The target is the bacterial ribosomal silencing factor RsfS: MSFSYQIAKKASKLAFSKKAEDILIIEIKDLTSISDYFVICTANSAIHAKTIYETILDGFISEEKPYRTEGLNNSSWIIMDYVNVVIHIFQEKERNYYSIERLWDDGNFEKFKNVE

The starting binder is an antibody Fv: VH: QVQLVQSGAEVKKPGSSVKVSCKASGGSFDFSKDIISWVRQAPGQGLEWMGGIILVIGLANYAQKFQGRVTITADESTSTAYMELSSLRSEDTAVYYCARAEPLEGFGVWGQGTTVTVSS VL: DIQMTQSPSSVSTSVGDRVTITCRASQDTNSFLAWYQQKPGKAPKLLIYDASTLYSGVPSRFSGSGSGTDFTLTISTLQPEDFATYYCQQFHGMRWTFGGGTKVDIK

Predicted structure:
Amino acid sequence: MSFSYQIAKKASKLAFSKKAEDILIIEIKDLTSISDYFVICTANSAIHAKTIYETILDGFISEEKPYRTEGLNNSSWIIMDYVNVVIHIFQEKERNYYSIERLWDDGNFEKFKNVE
Amino acid sequence: QVQLVQSGAEVKKPGSSVKVSCKASGGSFDFSKDIISWVRQAPGQGLEWMGGIILVIGLANYAQKFQGRVTITADESTSTAYMELSSLRSEDTAVYYCARAEPLEGFGVWGQGTTVTVSS
Amino acid sequence: DIQMTQSPSSVSTSVGDRVTITCRASQDTNSFLAWYQQKPGKAPKLLIYDASTLYSGVPSRFSGSGSGTDFTLTISTLQPEDFATYYCQQFHGMRWTFGGGTKVDIK
Repeated sequence: MSFSYQIAKKASKLAFSKKAEDILIIEIKDLTSISDYFVICTANSAIHAKTIYETILDGFISEEKPYRTEGLNNSSWIIMDYVNVVIHIFQEKERNYYSIERLWDDGNFEKFKNVE
Repeated sequence: QVQLVQSGAEVKKPGSSVKVSCKASGGSFDFSKDIISWVRQAPGQGLEWMGGIILVIGLANYAQKFQGRVTITADESTSTAYMELSSLRSEDTAVYYCARAEPLEGFGVWGQGTTVTVSS
Repeated sequence: DIQMTQSPSSVSTSVGDRVTITCRASQDTNSFLAWYQQKPGKAPKLLIYDASTLYSGVPSRFSGSGSGTDFTLTISTLQPEDFATYYCQQFHGMRWTFGGGTKVDIK
């Protein structure tokens, strides 16, 4: 928990540093076997989404590589799968369309604070 | 061009379960973006959404009416989605469709339908 | 779940007529609304998505309009192959809801 949470927090800080919006950390470890945490954030364009992606990737370069990355082609929904933490970078319309956070109504939700 | 081919018709007794398959033909599901949905239609009735799965993350969501009775899964290696409905009753007699959507679109590709008849 | 009210439930009409079908959602759908055509014994076919965008291969006599909670499908000049049942469908939060359908029959 503390290691996976530290990964989720670091990813959130990196996304925030590039002005990602509506950053949400969801603890799902007791609800599903998919992962321990989702980190969900919003980009305002494909270029912005890719910038967030690269910043997160570079921030973890000495620690871990993602097990899987999806959605880079048009960057409407980028997924970075670090096994115990899965990072979702959405453009706004896709964030609203999928609304995947609604599937975890009984999860522990943390809205990332911008006071750092 | 991707087509969806569903498993054949089934006759089931009340209380049993049915598992319907939906296989991509002439291509594969796109596990980076596709959504697969299951929709049923009882004789003479309208379309009723049962549930769907976002393939890239394996997350399924279900209509409230079917919560607890339906399970939707997918297998990337075979490009096949499944819908299993348990505790069958006569009112579950219907044609069951699978359908595929790309993001932000409606369901543009539909399976041919699978007739499930529940009778004693 | 969002409720969809589709009207009319049926319409009798003639080739060449203009047909208008309405769909009302119980809450704002953010324009994620689709229209389908279905003929007996066949799977539905997508006509329109995102309220007003024609799906590939759909004739231009079909059009969609509306936003918020009120949406309309229009067939500008009905053709013989357009006698069918039409459904609206909305999407919000990984949930889809169909309207009750509108049967378009020959008069």

The site spans a largely helical stretch of RsfS, from Lys93 to Trp104, and a neighboring sheet bearing Arg68, Glu70, Trp77 and Ile79. VH reaches both, while VL sits against the helical part. Residues are numbered sequentially along each chain, and those without a VH or VL tag belong to the target. Every structure and binding effect here is computed, not measured. Each step is compared with the baseline, the best design so far.

What happens with VL G93Y/M94F, in CDR-L3? VL Gly93 only grazes Tyr97, Tyr98, Ser99 and Arg102, while VL Met94 rests on Tyr98 and Leu103. The pair is predicted to boost binding greatly and becomes the baseline. VL Tyr93 lies against Ser99 and Arg102, but VL Phe94 makes little contact. Elsewhere, VH Leu59 reaches Ile100 and VL Trp96 reaches Tyr97, while hydrogen bonds to Tyr97 and Arg102 disappear. The loops may settle differently, though this step cannot apportion the credit.

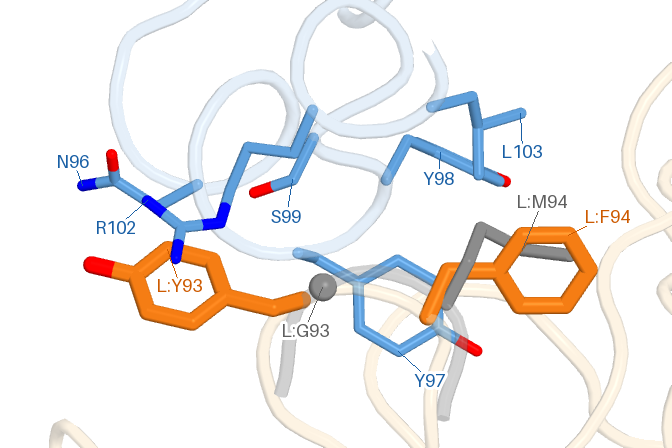
VL G93Y/M94F near Tyr97, Tyr98, Ser99, Arg102 and Leu103, with old side chains gray, new ones orange and target residues blue. Throughout, dashed lines are the polar contacts of just the one model drawn; a bond that most other predictions lack is treated as absent in the text.

How about VL F91Y, which adds a hydroxyl to a CDR-L3 ring resting on Tyr97? It is computed to be favorable and is carried forward. The tyrosine keeps that contact, and VH Ile57 now meets His88. No new hydrogen bond to the target appears, so the contacts leave the gain largely unexplained.

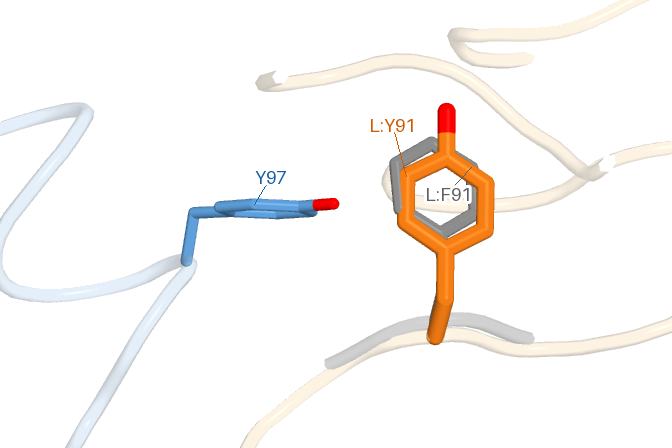
VL F91Y beside Tyr97.

What does VL Y93G do, removing the ring that lies on Ser99 and Arg102? Predicted binding holds steady, and the baseline stays. Glycine merely brushes this stretch, so the ring seems dispensable. That points to VL Phe94 as the likelier source of the first gain, although M94F is never tested alone.

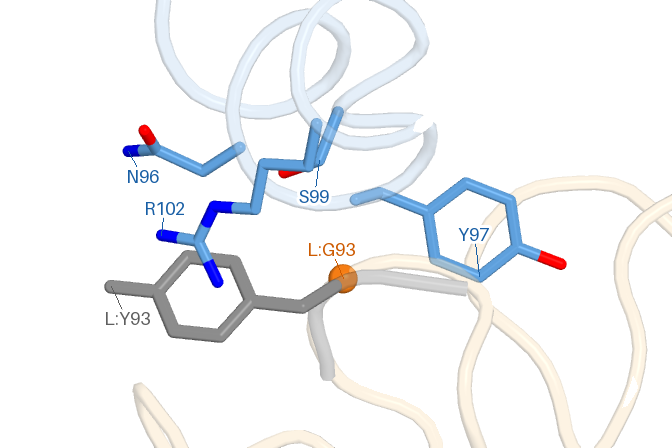
VL Y93G with Asn96, Tyr97, Ser99 and Arg102.

And VL Y93D, which swaps the same ring over Ser99 and Arg102 for an acid? The computed effect is neutral, so tyrosine remains. Aspartate forms a salt bridge with Arg102, a hydrogen bond to Ser99 and a backbone hydrogen bond with Asn96. These may only repay the cost of stripping water from charged groups.

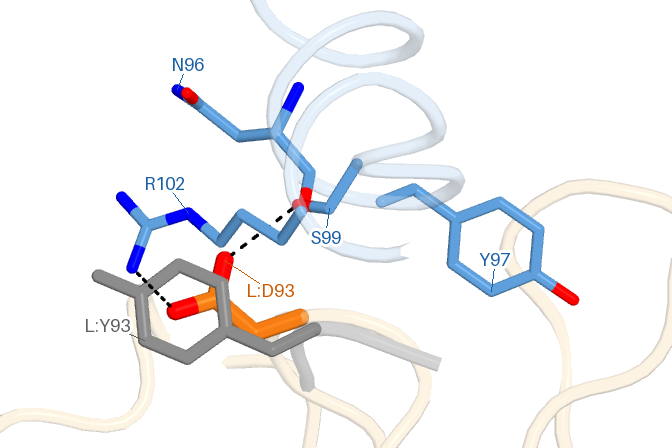
VL Y93D with Asn96, Tyr97, Ser99 and Arg102.

What about VH K33F, in CDR-H1? The lysine leans on Trp77 and hydrogen-bonds to its backbone, while its own backbone bonds to Tyr98. This mutation is predicted to boost binding and joins the baseline. Phenylalanine gives up the bond to Trp77, keeps the one to Tyr98, and spreads across Glu70, Gly71, Trp77 and Ile79. A flat, nonpolar ring probably covers this face of the sheet better than a flexible, charged chain.

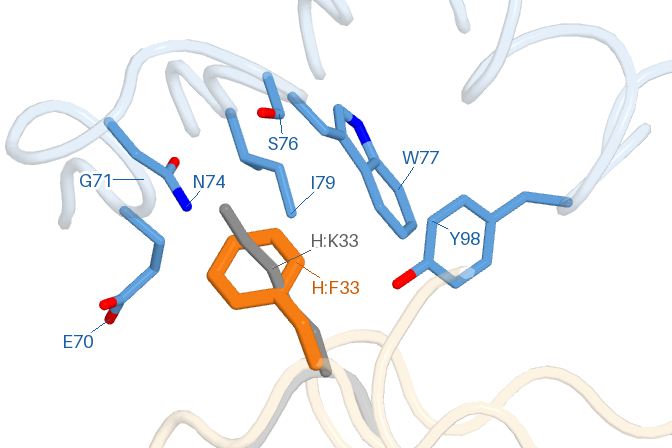
VH K33F among Glu70, Gly71, Trp77, Ile79 and Tyr98.

With VH Phe33 in place, what comes of VL Y93G, again taking the ring off Ser99 and Arg102? Computed binding is essentially unchanged, and the mutation is not kept. Glycine makes a backbone hydrogen bond with Asn96, another hint that this position needs no particular side chain.

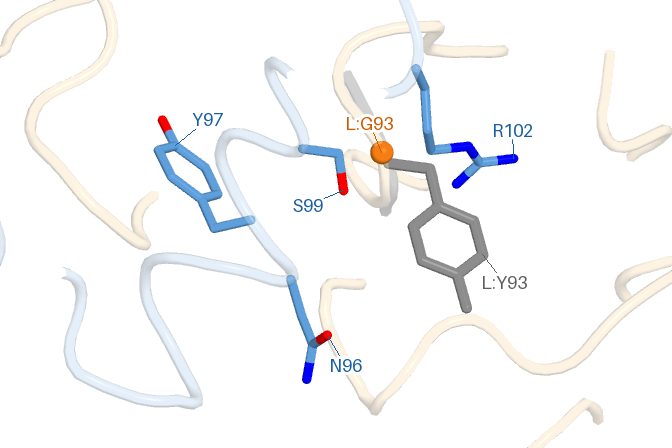
VL Y93G near Asn96, Tyr97, Ser99 and Arg102.

How does VH A60M fare, at a CDR-H2 alanine that scarcely reaches Leu103? It makes no real difference to predicted binding, so alanine stays. Methionine is just as marginal a contact, suggesting that the extra length points away from the target.

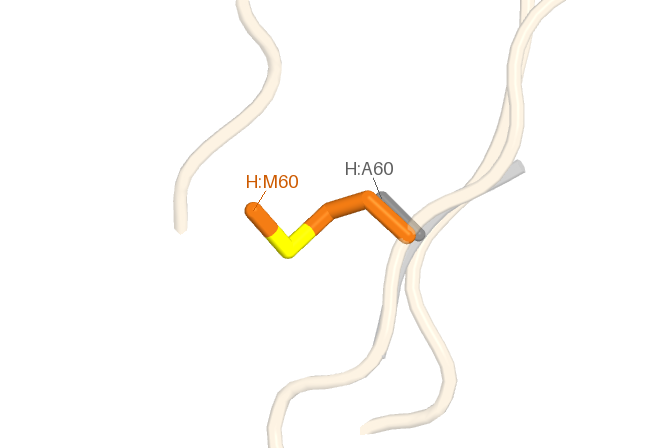
VH A60M, with no target residue close enough to be drawn.

What follows from VL F32L, where a CDR-L1 ring sits against Lys93, Asn96 and Tyr97? The swap is computed to be neutral and is set aside. Leucine retains only Tyr97, while VL Tyr93 picks up Asn96. A smaller hydrophobe seems sufficient, perhaps helped by that neighbor.

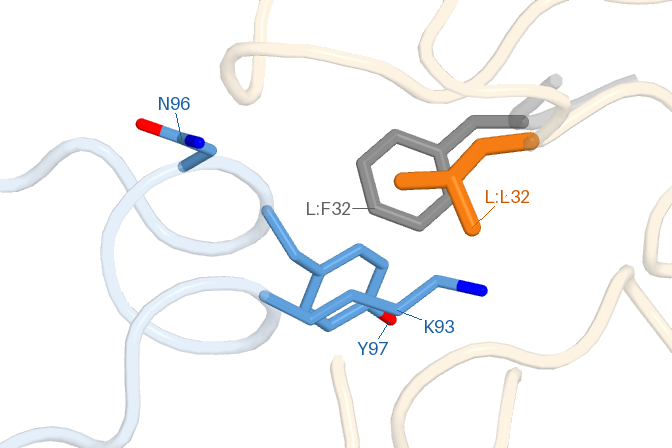
VL F32L beside Lys93, Asn96 and Tyr97.

And if that ring on Lys93, Asn96 and Tyr97 gains a hydroxyl, through VL F32Y? Predicted binding stays level, leaving phenylalanine in place. Tyrosine hydrogen-bonds to the backbone of Lys93 and still touches Lys93 and Tyr97, but loses Asn96, and VH Leu104 slips off Glu94. The gains and losses may cancel.

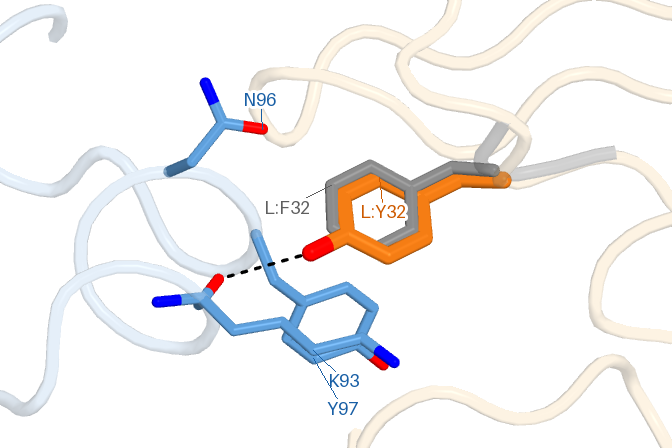
VL F32Y beside Lys93, Asn96 and Tyr97.

What happens when VH F33I is paired with VL Y91N? VH Phe33 covers Glu70, Gly71, Trp77 and Ile79 and bonds to Tyr98, while VL Tyr91 rests on Tyr97. The combination is predicted to diminish binding sharply and is dropped. Asparagine still touches Tyr97, but isoleucine finds no stable contact. Despite some new contacts elsewhere, VH also loses touches on Glu70, Phe38 and Leu103. A short, branched side chain may be unable to span the sheet, though either mutation could be responsible.

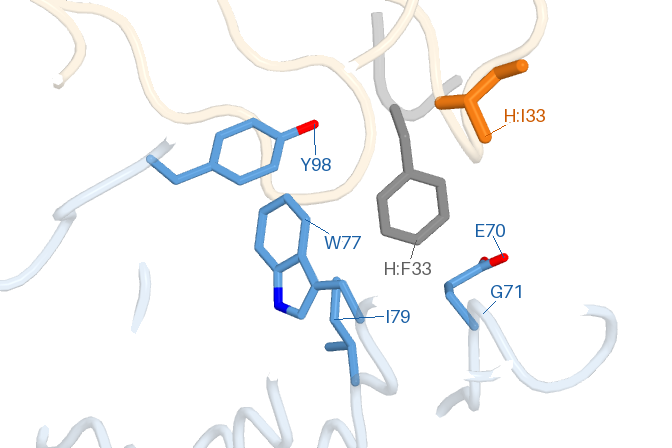
VH F33I with Glu70, Gly71, Trp77, Ile79 and Tyr98.

How about VH F31N, at a CDR-H1 ring that touches Glu70? The prediction hardly moves, and the baseline stands. Asparagine touches Glu70 too, so this contact apparently does not require an aromatic residue.

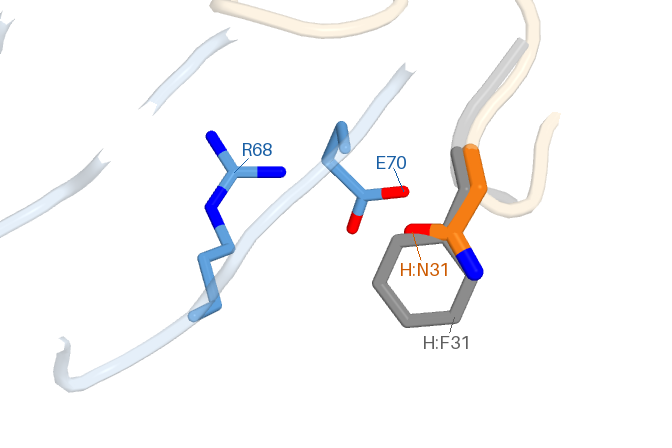
VH F31N near Arg68 and Glu70.

What does VH L104D do in CDR-H3, where leucine lies against Lys93, Glu94 and Tyr97? It is computed to be neither favorable nor unfavorable, and leucine is retained. Aspartate loses Tyr97 and sits near the like charge of Glu94, and VL contacts with Ser99 and Tyr97 fall away. New backbone hydrogen bonds from VH Glu102 and VH Glu105 to Tyr97 may compensate.

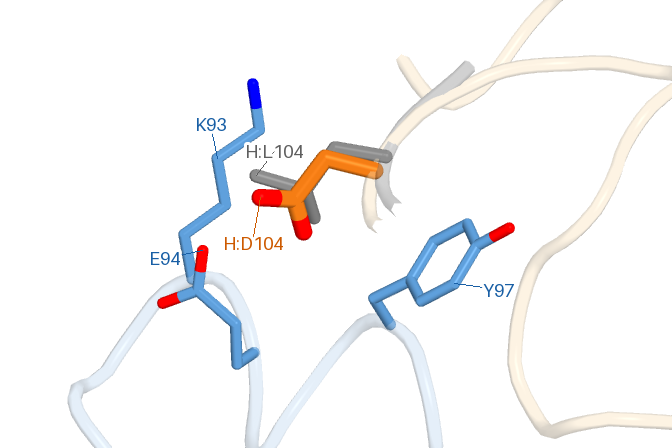
VH L104D beside Lys93, Glu94 and Tyr97.

What comes of combining VH F33R with VL F94R? VH Phe33 lies across Glu70, Gly71, Trp77 and Ile79, whereas VL Phe94 just skims Tyr97 and Tyr98. The pair is computed to be strongly unfavorable and is not adopted. VH Arg33 bonds to Trp77 and Tyr98 much as the original lysine did, and touches Glu70, but leaves Gly71 and Ile79. VL Arg94 meets Arg102 and Leu103, hydrogen-bonding to the former's backbone. Lost ring packing and crowded positive charges are both plausible causes, and the two mutations cannot be separated.

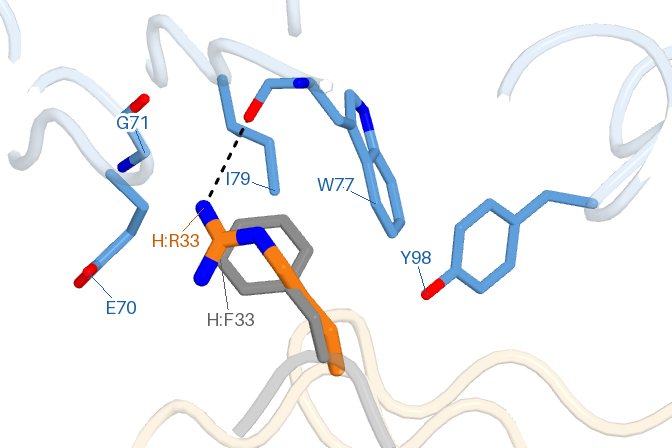
VH F33R with Glu70, Gly71, Trp77, Ile79 and Tyr98.

And VL W96F, which shrinks a CDR-L3 ring in contact with Tyr97? Predicted binding is about the same, so tryptophan stays. Phenylalanine has no lasting contact with the target, but several other binder residues surround Tyr97 and may make this one redundant.

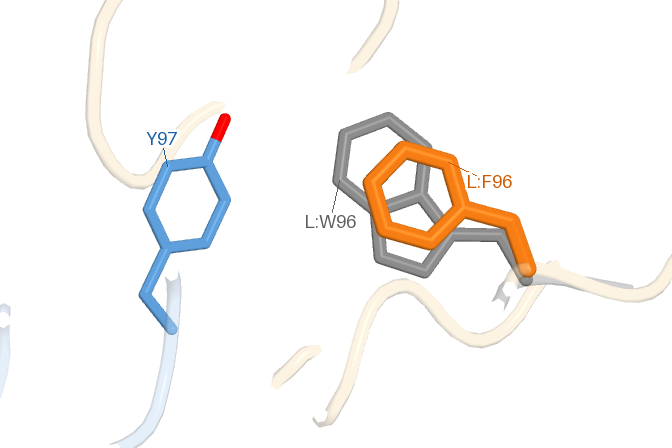
VL W96F near Tyr97.

The best design carries VH K33F and VL F91Y/G93Y/M94F, and is predicted to bind far better than the start: VH: QVQLVQSGAEVKKPGSSVKVSCKASGGSFDFSFDIISWVRQAPGQGLEWMGGIILVIGLANYAQKFQGRVTITADESTSTAYMELSSLRSEDTAVYYCARAEPLEGFGVWGQGTTVTVSS VL: DIQMTQSPSSVSTSVGDRVTITCRASQDTNSFLAWYQQKPGKAPKLLIYDASTLYSGVPSRFSGSGSGTDFTLTISTLQPEDFATYYCQQYHYFRWTFGGGTKVDIK

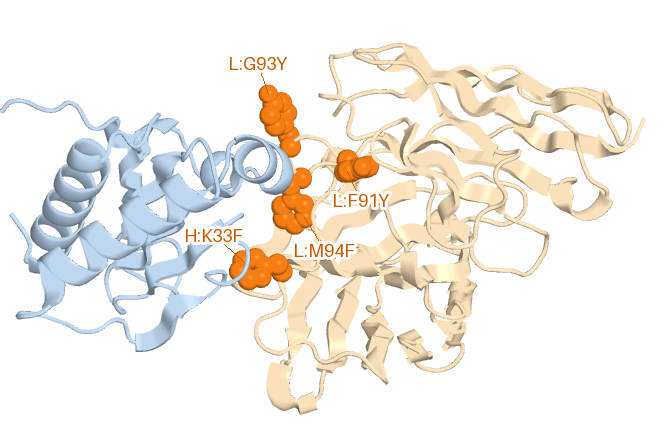
The final complex, with the target pale blue, the binder pale orange and side chains that differ from the start as orange spheres.

So what does RsfS want from a binder? The predictions favor mostly nonpolar cover on both parts of the site. On the sheet, that means phenylalanine at VH 33, over Trp77 and Ile79, alongside VH Ile54 and VH Val56. On the helical side, Tyr97 is the hub, with tyrosine preferred to phenylalanine at VL 91. VL Phe94 is worth keeping, although its role is inferred and its direct contact slight. VH Leu59, against Ile34, Phe38, Ile100, Leu103 and Trp104, and the salt bridge from VL Asp50 to Lys93 also carry the modeled interface, but neither is varied.

VH 31, 60 and 104 and VL 32, 93 and 96 tolerate the substitutions tried, and extra hydrogen bonds or a salt bridge there bring no computed gain. The predictions argue against replacing the ring at VH 33 together with the one at VL 91 or VL 94, whether with smaller side chains or positively charged ones.